Shaping a nanobody for a bacterial acyltransferase

A surface that mixes greasy side chains with arginines poses a chemical problem: a binder must cover the first while leaving the charges of the second with partners or water. Such a surface, largely helical, is the site here, on 1-acyl-sn-glycerol-3-phosphate acyltransferase from an Acidimicrobiia bacterium.

Target sequence: MSVIKPRFGPGFPVAAHNLWRGADKLVGRVLPRVWDFEVIGRNAVPQGPLVIAANHFSHLDPFVAAVAAGRPTRFLGVDELFGRSRFFDGLTYYLGVIPMPRGTVPLGAMRTALHHLSAGGAVALFPEGRRVAEWGETPPKQGAAWLAFRMRCPLVPMAIWGTGHAMGLEDLKVTRHPVRIAVGPPLYPSQFPDRGAMTDAWFAWMDQALAILPEQSQSRSR

Starting nanobody: EVKLVESGGGLVQPGGSLRLSCAASGSLSSLFIVGWYRQTPGKQRDLVADIFRGGGTIYGDSVKGRFTISRDNTKNTVYLQMNSLKPEDTAVYYCYGVNDDLKDYWGQGTQVTVSS

In silico complex, binder last:
Amino acid sequence: MSVIKPRFGPGFPVAAHNLWRGADKLVGRVLPRVWDFEVIGRNAVPQGPLVIAANHFSHLDPFVAAVAAGRPTRFLGVDELFGRSRFFDGLTYYLGVIPMPRGTVPLGAMRTALHHLSAGGAVALFPEGRRVAEWGETPPKQGAAWLAFRMRCPLVPMAIWGTGHAMGLEDLKVTRHPVRIAVGPPLYPSQFPDRGAMTDAWFAWMDQALAILPEQSQSRSR
Amino acid sequence: EVKLVESGGGLVQPGGSLRLSCAASGSLSSLFIVGWYRQTPGKQRDLVADIFRGGGTIYGDSVKGRFTISRDNTKNTVYLQMNSLKPEDTAVYYCYGVNDDLKDYWGQGTQVTVSS
């Protein structure tokens, strides 16, 4: 008989445990009322170990993706967020962000992600490997699929639209703009012959989702 | 370039023990991860154990508490001590390595059979 562990994995500060449990409900009710914010397909996020693979337009993406995932999730985040402001330092600390040095294969971050997954936790990566101005500008890296295959856990696609308009590549401030997130069906390693095939399936789903999300935003603004 | 060669497989009774060895032809310390996967016919390879170049380990759920991975960098060898073996542990065991670019290296495999 297995004992179901709490949704948290290792690497979250103790003070963040209660914050995460309370804030999921509060932010879920508050954020859509104070920001034009919508999540589609949220029920698709499984429990247990999983890898979330999202596109990356903005420094906002780890935070909005955490809200969309509805469970404690450790993001592999670039170290550029650390020291940028006390606000971002606090958010990265309480969200349990795994620091990832710029411009190198982040072996330490991958090791930490593997340990978190092995404890039943959720991790998130951005297969683009950096923030981009436009979807499709760079081929996806296979790190998310690599983690999913090694840990025999699902990879969940997450399409994020609007954050690049709210806080783009060079912006230091956040401006109001609609944000839309689509959570795709889990991709299981058993469905694919290799990491490349899983990454291709991720990309194909993301491509379709990101084509639709701006149209839904325009329709709603009427 | 790294070649990985497994040894120590064989037939063992349920409850018994085996120790697998994986010898690396290049420097073992050039690999970010070294470990073991196993494969039953018709199924994908499953993680058994990983050991990182810093000494940390990860085990598959079905082997936790029974299997121990260890490493001797001076002999360029990784060991898998398998205790309390069960018939469901019967598989081909592959030594596996990952370099700093996350490229995979695989051994040829060694058969472990747990049967009375």
């Amino acid at each position: 008989m297995s004992v179901i562990k709490p949704r948290f994995g290792p690497g979250f500060p103790v003070a963040a445990h209660n914050l995460w449990r309370g804030a999921d409900k509060l932010v879920g009710r508050v954020l859509p009322r104070v920001w034009d914010f919508e999540v589609i397909g949220r029920n698709a996020v499984p429990q247990g170990p999983l890898v979330i693979a999202a596109n990356h337009f903005s420094h906002l993406d780890p935070f909005v993706a955490a809200v969309a995932a509805g469970r404690p999730t450790r993001f592999l985040g670039v170290d550029e967020l650390f020291g940028r402001s006390r606000f971002f330092d606090g958010l990265t600390y309480y969200l349990g962000v795994i620091p990832m040095p710029r411009g190198t294969v982040p072996l330490g971050a991958m090791r930490t992600a593997l340990h978190h997954l092995s404890a039943g936790g959720a991790v998130a990566l951005f297969p683009e490997g950096r923030r981009v101005a436009e979807w499709g500008e760079t081929p996806p890296k296979q790190g998310a699929a690599w983690l999913a295959f090694r840990m025999r856990c699902p990879l969940v696609p997450m399409a994020i639209w609007g954050t690049g308009h709210a806080m783009g590549l060079e912006d230091l401030k956040v401006t109001r703009h609609p944000v839309r997130i689509a959570v795709g069906p889990p991709l299981y390693p058993s469905q694919f012959p290799d990491r490349g095939a899983m990454t291709d399936a991720w990309f194909a789903w993301m491509d379709q989702a990101l084509a639709i999300l701006p149209e839904q935003s325009q329709s709603r603004s009427r | 370039e790294v070649k990985l060669v497994e040894s120590g497989g064989g037939l063992v009774q349920p409850g018994g023990s085996l120790r697998l060895s994986c010898a690396a032809s290049g420097s073992l310390s050039s690999l970010f991860i070294v470990g073991w996967y196993r494969q039953t016919p018709g199924k994908q390879r499953d993680l058994v154990a990983d050991i990182f170049r810093g000494g940390g380990t990860i085990y598959g759920d079905s082997v936790k508490g029974r299997f121990t991975i260890s490493r001797d960098n001076t002999k360029n060898t990784v060991y898998l001590q398998m205790n309390s073996l069960k018939p469901e542990d019967t598989a081909v065991y592959y030594c596996y390595g990952v370099n700093d670019d996350l490229k995979d290296y695989w051994g040829q495999g060694t058969q472990v059979t747990v049967s009375s």

All structures and effects described here are computed, not measured. Numbering is sequential along each chain, with no antibody scheme. Substitutions are always in the binder, and each round is compared with the current lead, initially the starting nanobody.

1. Q: Binder D100, in CDR3, rests against target L107. In what direction, if any, would D100L move predicted binding? A: Downward. The variant has no reliable pose, so contacts cannot explain why a seemingly natural pairing of leucines falls short.

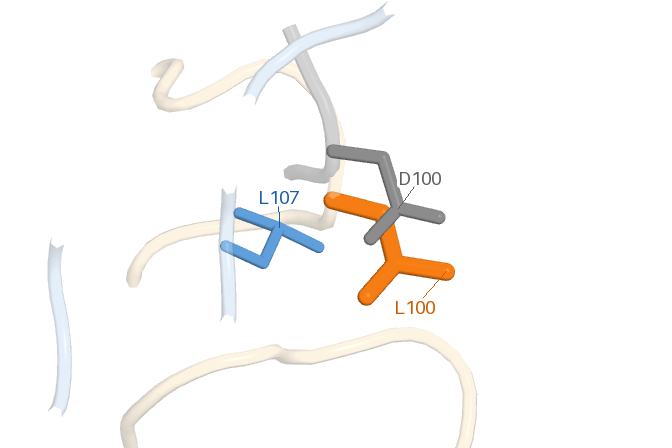
D100L beside target L107, with the old side chain gray, the new one orange and target residues blue. Only one of the repeated predictions is pictured each time, with dashes for its possible hydrogen bonds; only those that persist from model to model count as bonds in the text.

2. Q: Binder F32, in CDR1, lies against target L107, M110 and R111. Does F32H reduce predicted binding? A: Yes, sharply. No dependable pose emerges. Histidine's smaller, more polar ring probably covers this greasy patch poorly.

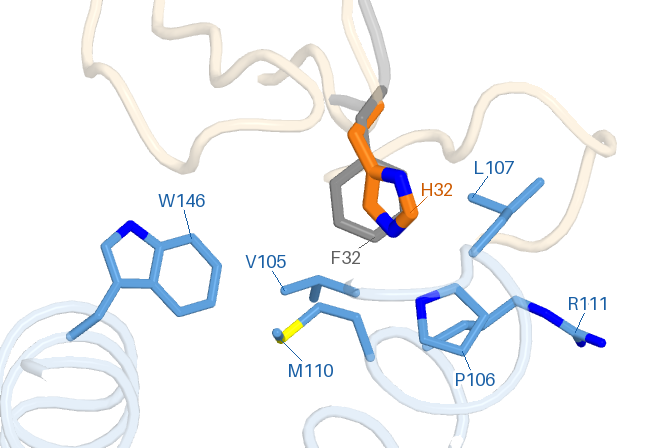
F32H with target V105, P106, L107, M110, R111 and W146.

3. Q: Binder Y96, in CDR3, leans on target R150 and hydrogen-bonds to it. Would Y96Q tighten or loosen the modelled grip? A: Tighten it, so Y96Q joins the current lead. Glutamine keeps the hydrogen bond, and binder Y37 adds another to R150, although binder V98 eases away from target W146. Removing the ring may let polar groups gather more comfortably around the arginine.

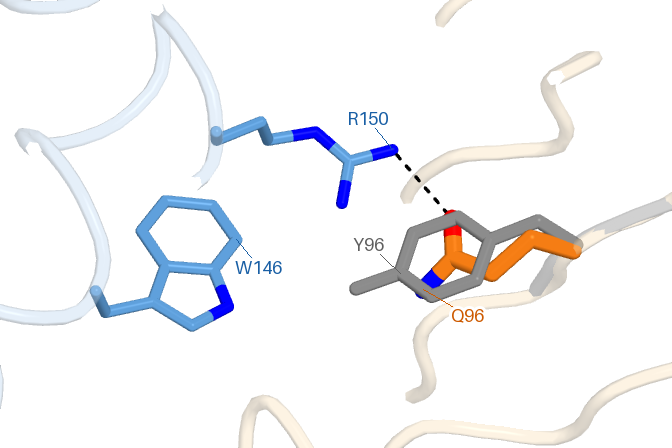
Y96Q with target W146 and R150.

4. Q: Binder D104, in CDR3, only grazes target W146 in the current lead. Is D104H predicted to help or harm binding? A: Harm it, badly, leaving no trustworthy pose. That slight contact explains little, but D104 forms a salt bridge with target R195 in the starting design, so its negative charge may matter.

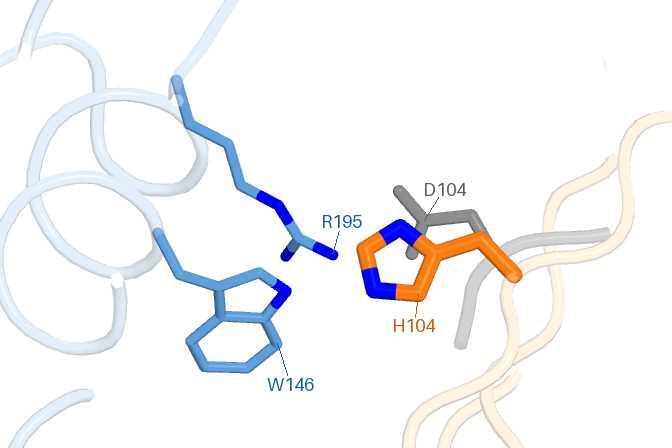
D104H, laid onto the earlier design's pose, with target W146 and R195.

5. Q: Binder D100 touches target L107, and its CDR3 neighbour L102 touches target V105 and W146. Which way, if any, would D100Y with L102I move predicted binding? A: Far downward. The pose is too uncertain to read, and this round alone cannot divide the loss between the two substitutions.

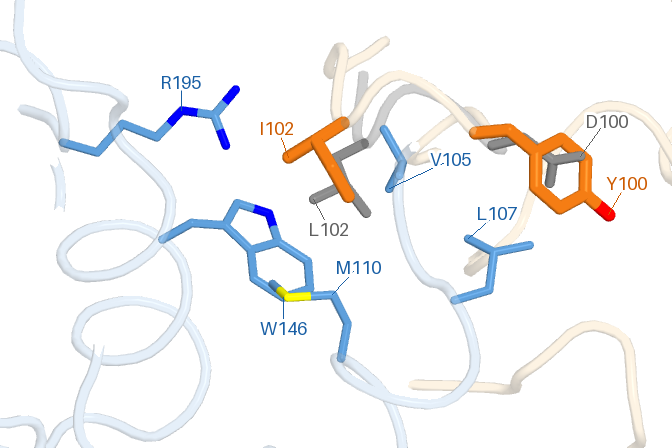
D100Y and L102I with target V105, L107, M110, W146 and R195.

6. Q: Binder L102 sits against target V105 and W146. Does L102Y reduce predicted binding? A: Yes, it does. Tyrosine keeps both partners, reaches target Q142 and G143, and makes a backbone hydrogen bond to target R195. But the pose shifts: binder I33 and Y37 lose contacts with target R150, and binder F32 leaves target R111. The larger ring seems to gain local contacts at the expense of others.

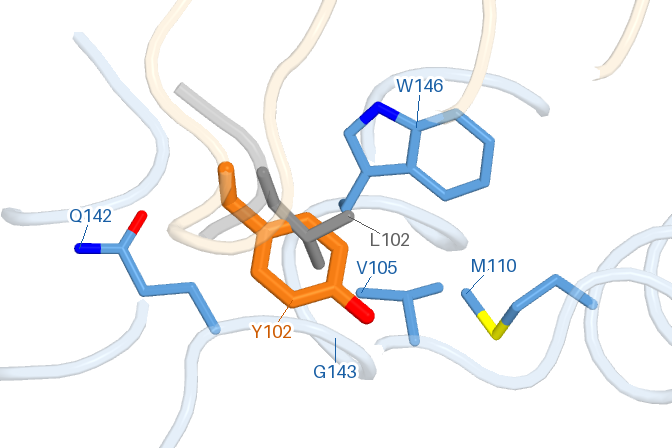
L102Y, with the old binder laid onto the new pose, near target V105, M110, Q142, G143 and W146.

7. Q: Binder F32 now covers target L107 and R111, while F52, in CDR2, covers target R111, L114 and H115. Would F32I with F52Q tighten or loosen the modelled grip? A: Loosen it greatly, and no convincing pose remains. Removing two rings may uncover too much of this helix, though the pair does not reveal which matters more.

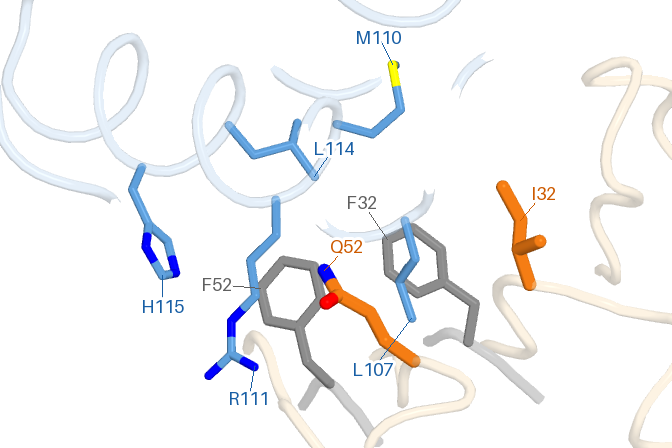
F32I and F52Q with target L107, M110, R111, L114 and H115.

8. Q: Binder D50, in CDR2, forms a salt bridge with target R150. Is D50E predicted to help or harm binding? A: Harm it. The bridge survives and binder R45 gains a backbone hydrogen bond to target R152, but binder Y37 loses its hydrogen bond and packing with R150. The extra methylene probably disturbs a closely fitted group of partners.

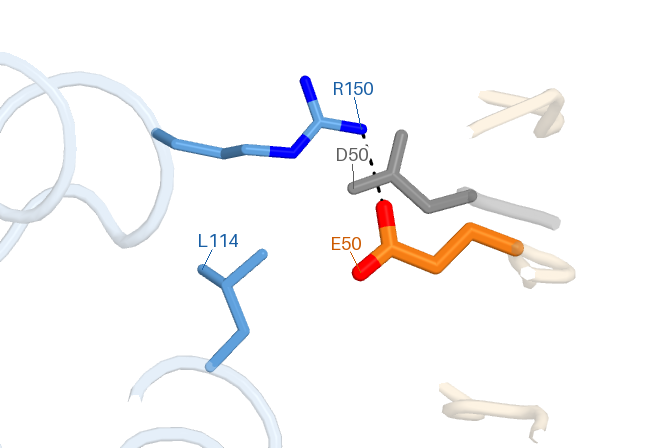
D50E with target L114 and R150.

9. Q: Binder L102 contacts target V105 and W146. In what direction, if any, would L102I alone move predicted binding? A: Downward. Isoleucine touches the same residues, and binder V98 regains target W146, so the contacts do not explain the loss. Branching nearer the backbone may suit this loop less well.

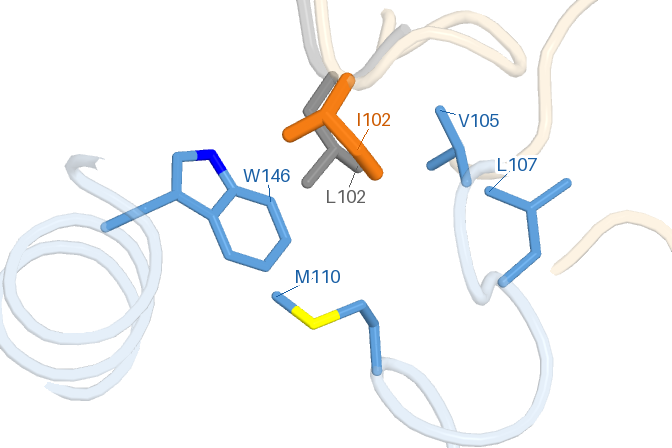
L102I with target V105, L107, M110 and W146.

10. Q: Binder F52 spans target R111, L114 and H115. Does F52E reduce predicted binding? A: No, it holds about level, and the current lead stays. Glutamate gives up L114 and H115 but forms a salt bridge with R111, as does binder D50. Charge pairing appears to offset the lost packing.

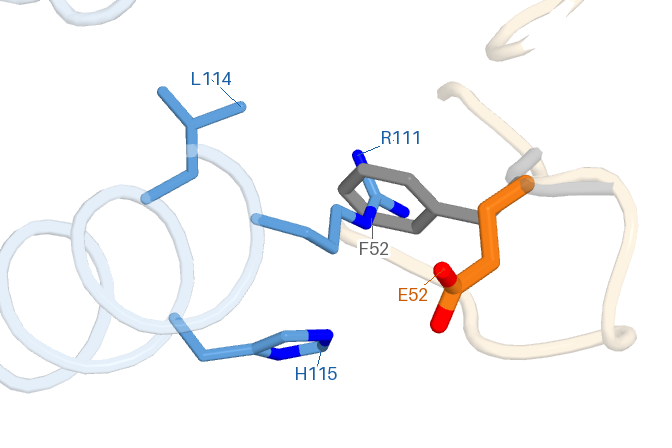
F52E with target R111, L114 and H115.

11. Q: Binder G56, in CDR2, has no steady contact with the target. Would G56D tighten or loosen the modelled grip? A: Tighten it, and G56D is carried forward alongside Y96Q. Aspartate forms a salt bridge with target R111 and both touches and hydrogen-bonds to target H115. Unlike F52E, it engages the arginine without sacrificing a ring, which likely explains the gain.

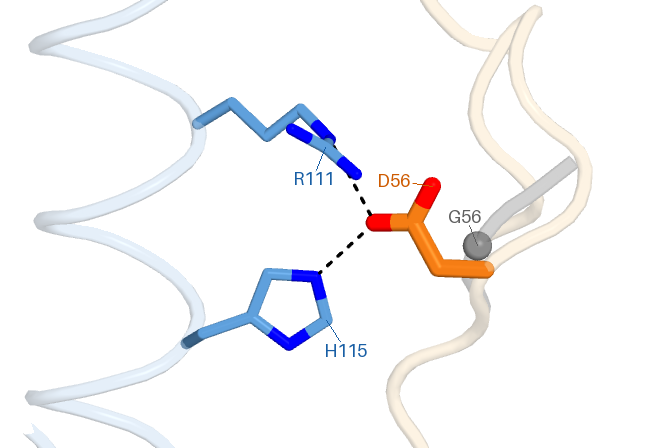
G56D with target R111 and H115.

12. Q: Binder F32 rests on target L107 and R111. Is F32D predicted to help or harm binding? A: Harm it severely. Aspartate touches only L107 and makes no bridge to R111. Binder I58, D100 and L102 each lose a contact too. A nearby arginine is apparently not enough to make a greasy spot welcome an acid.

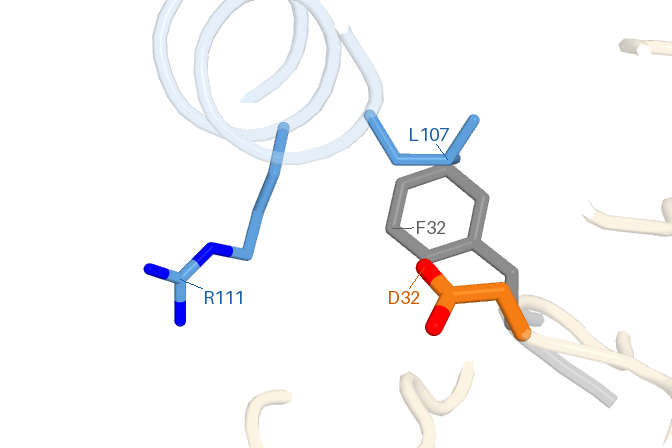
F32D with target L107 and R111.

13. Q: Binder I58, in CDR2, meets target L114, H115 and S118, while binder L102 meets target V105 and W146. Which way, if any, would I58V with L102I move predicted binding? A: Steeply downward. Valine retains only H115, while isoleucine adds target L107 and a backbone hydrogen bond to target R195. L102I alone costs less in round 9, which suggests that shortening I58 adds to the loss, but I58V is not tested separately.

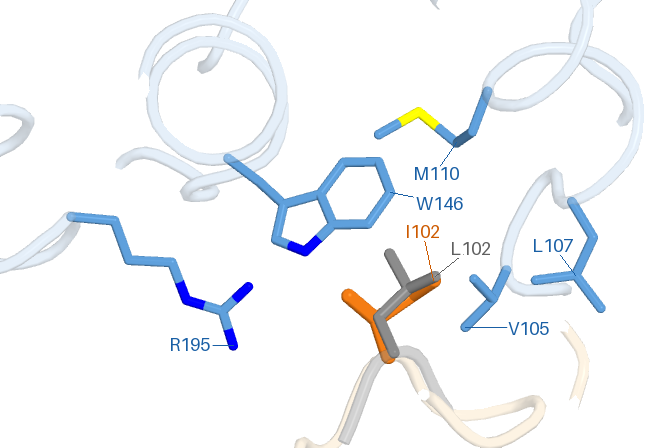
L102I with target V105, L107, M110, W146 and R195.

14. Q: Binder F32 lies across target L107 and R111. Does F32I alone reduce predicted binding? A: Yes, greatly. Isoleucine keeps L107 but misses R111, and the CDR3 contacts rearrange. With histidine and aspartate also faring poorly, the position seems to need a broad, nonpolar ring. F32I could also account for the loss in round 7.

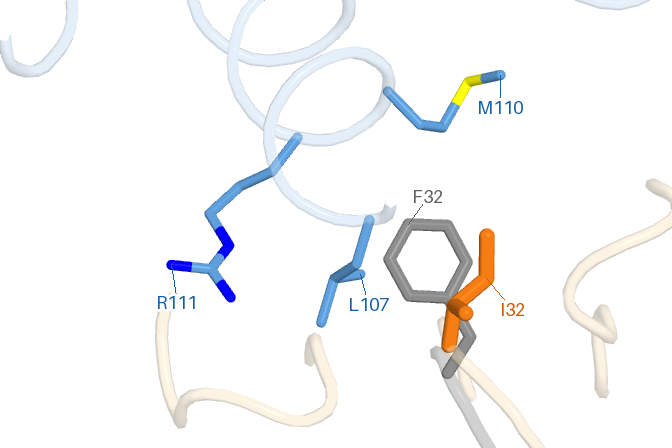
F32I with target L107, M110 and R111.

15. Q: Binder Q96 hydrogen-bonds to target R150, and binder V98, also in CDR3, just brushes target W146 and R150. Would Q96S with V98T tighten or loosen the modelled grip? A: Tighten it, and both are kept. Serine makes two kinds of hydrogen bond with R150, one involving backbone, while threonine adds another and settles against W146. Binder Y37 reaches the R150 backbone and target R152, which binder Q44 releases. Small hydroxyl groups plausibly suit this crowded spot, though neither substitution can be credited alone.

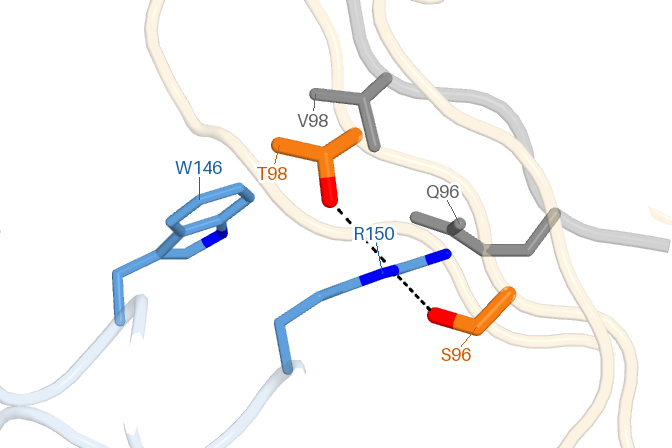
Q96S and V98T with target W146 and R150.

The best design overall is that of round 15, which differs from the start by G56D, Y96S and V98T. It has a confidently modelled interface and is predicted to bind far better than the starting nanobody.

Final sequence: EVKLVESGGGLVQPGGSLRLSCAASGSLSSLFIVGWYRQTPGKQRDLVADIFRGGDTIYGDSVKGRFTISRDNTKNTVYLQMNSLKPEDTAVYYCSGTNDDLKDYWGQGTQVTVSS

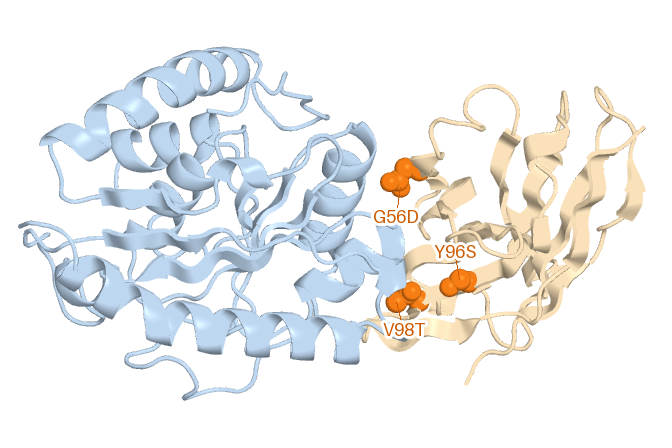
The whole final complex, with the target pale blue, the binder pale orange and side chains that differ from the start as orange spheres.

What does this target want? The predictions favor surrounding target R150 with well-fitted polar partners: binder D50 for the salt bridge, Y37 for hydrogen bonds and packing, and small hydroxyl side chains at 96 and 98. They also favor an acid at binder 56, facing target R111 and H115.

For nonpolar cover, they favor phenylalanine at binder 32 over target L107, M110 and R111, leucine at 102 against target V105 and W146, and probably isoleucine at 58 along target L114, H115 and S118. Binder 52 tolerates either phenylalanine or glutamate. The aspartates at binder 100 and 104 are best kept, the latter pairing with target R195 in the final model.

The predictions argue against replacing the F32 ring, lengthening D50, enlarging or rebranching L102, or making position 100 greasy merely because it faces a leucine.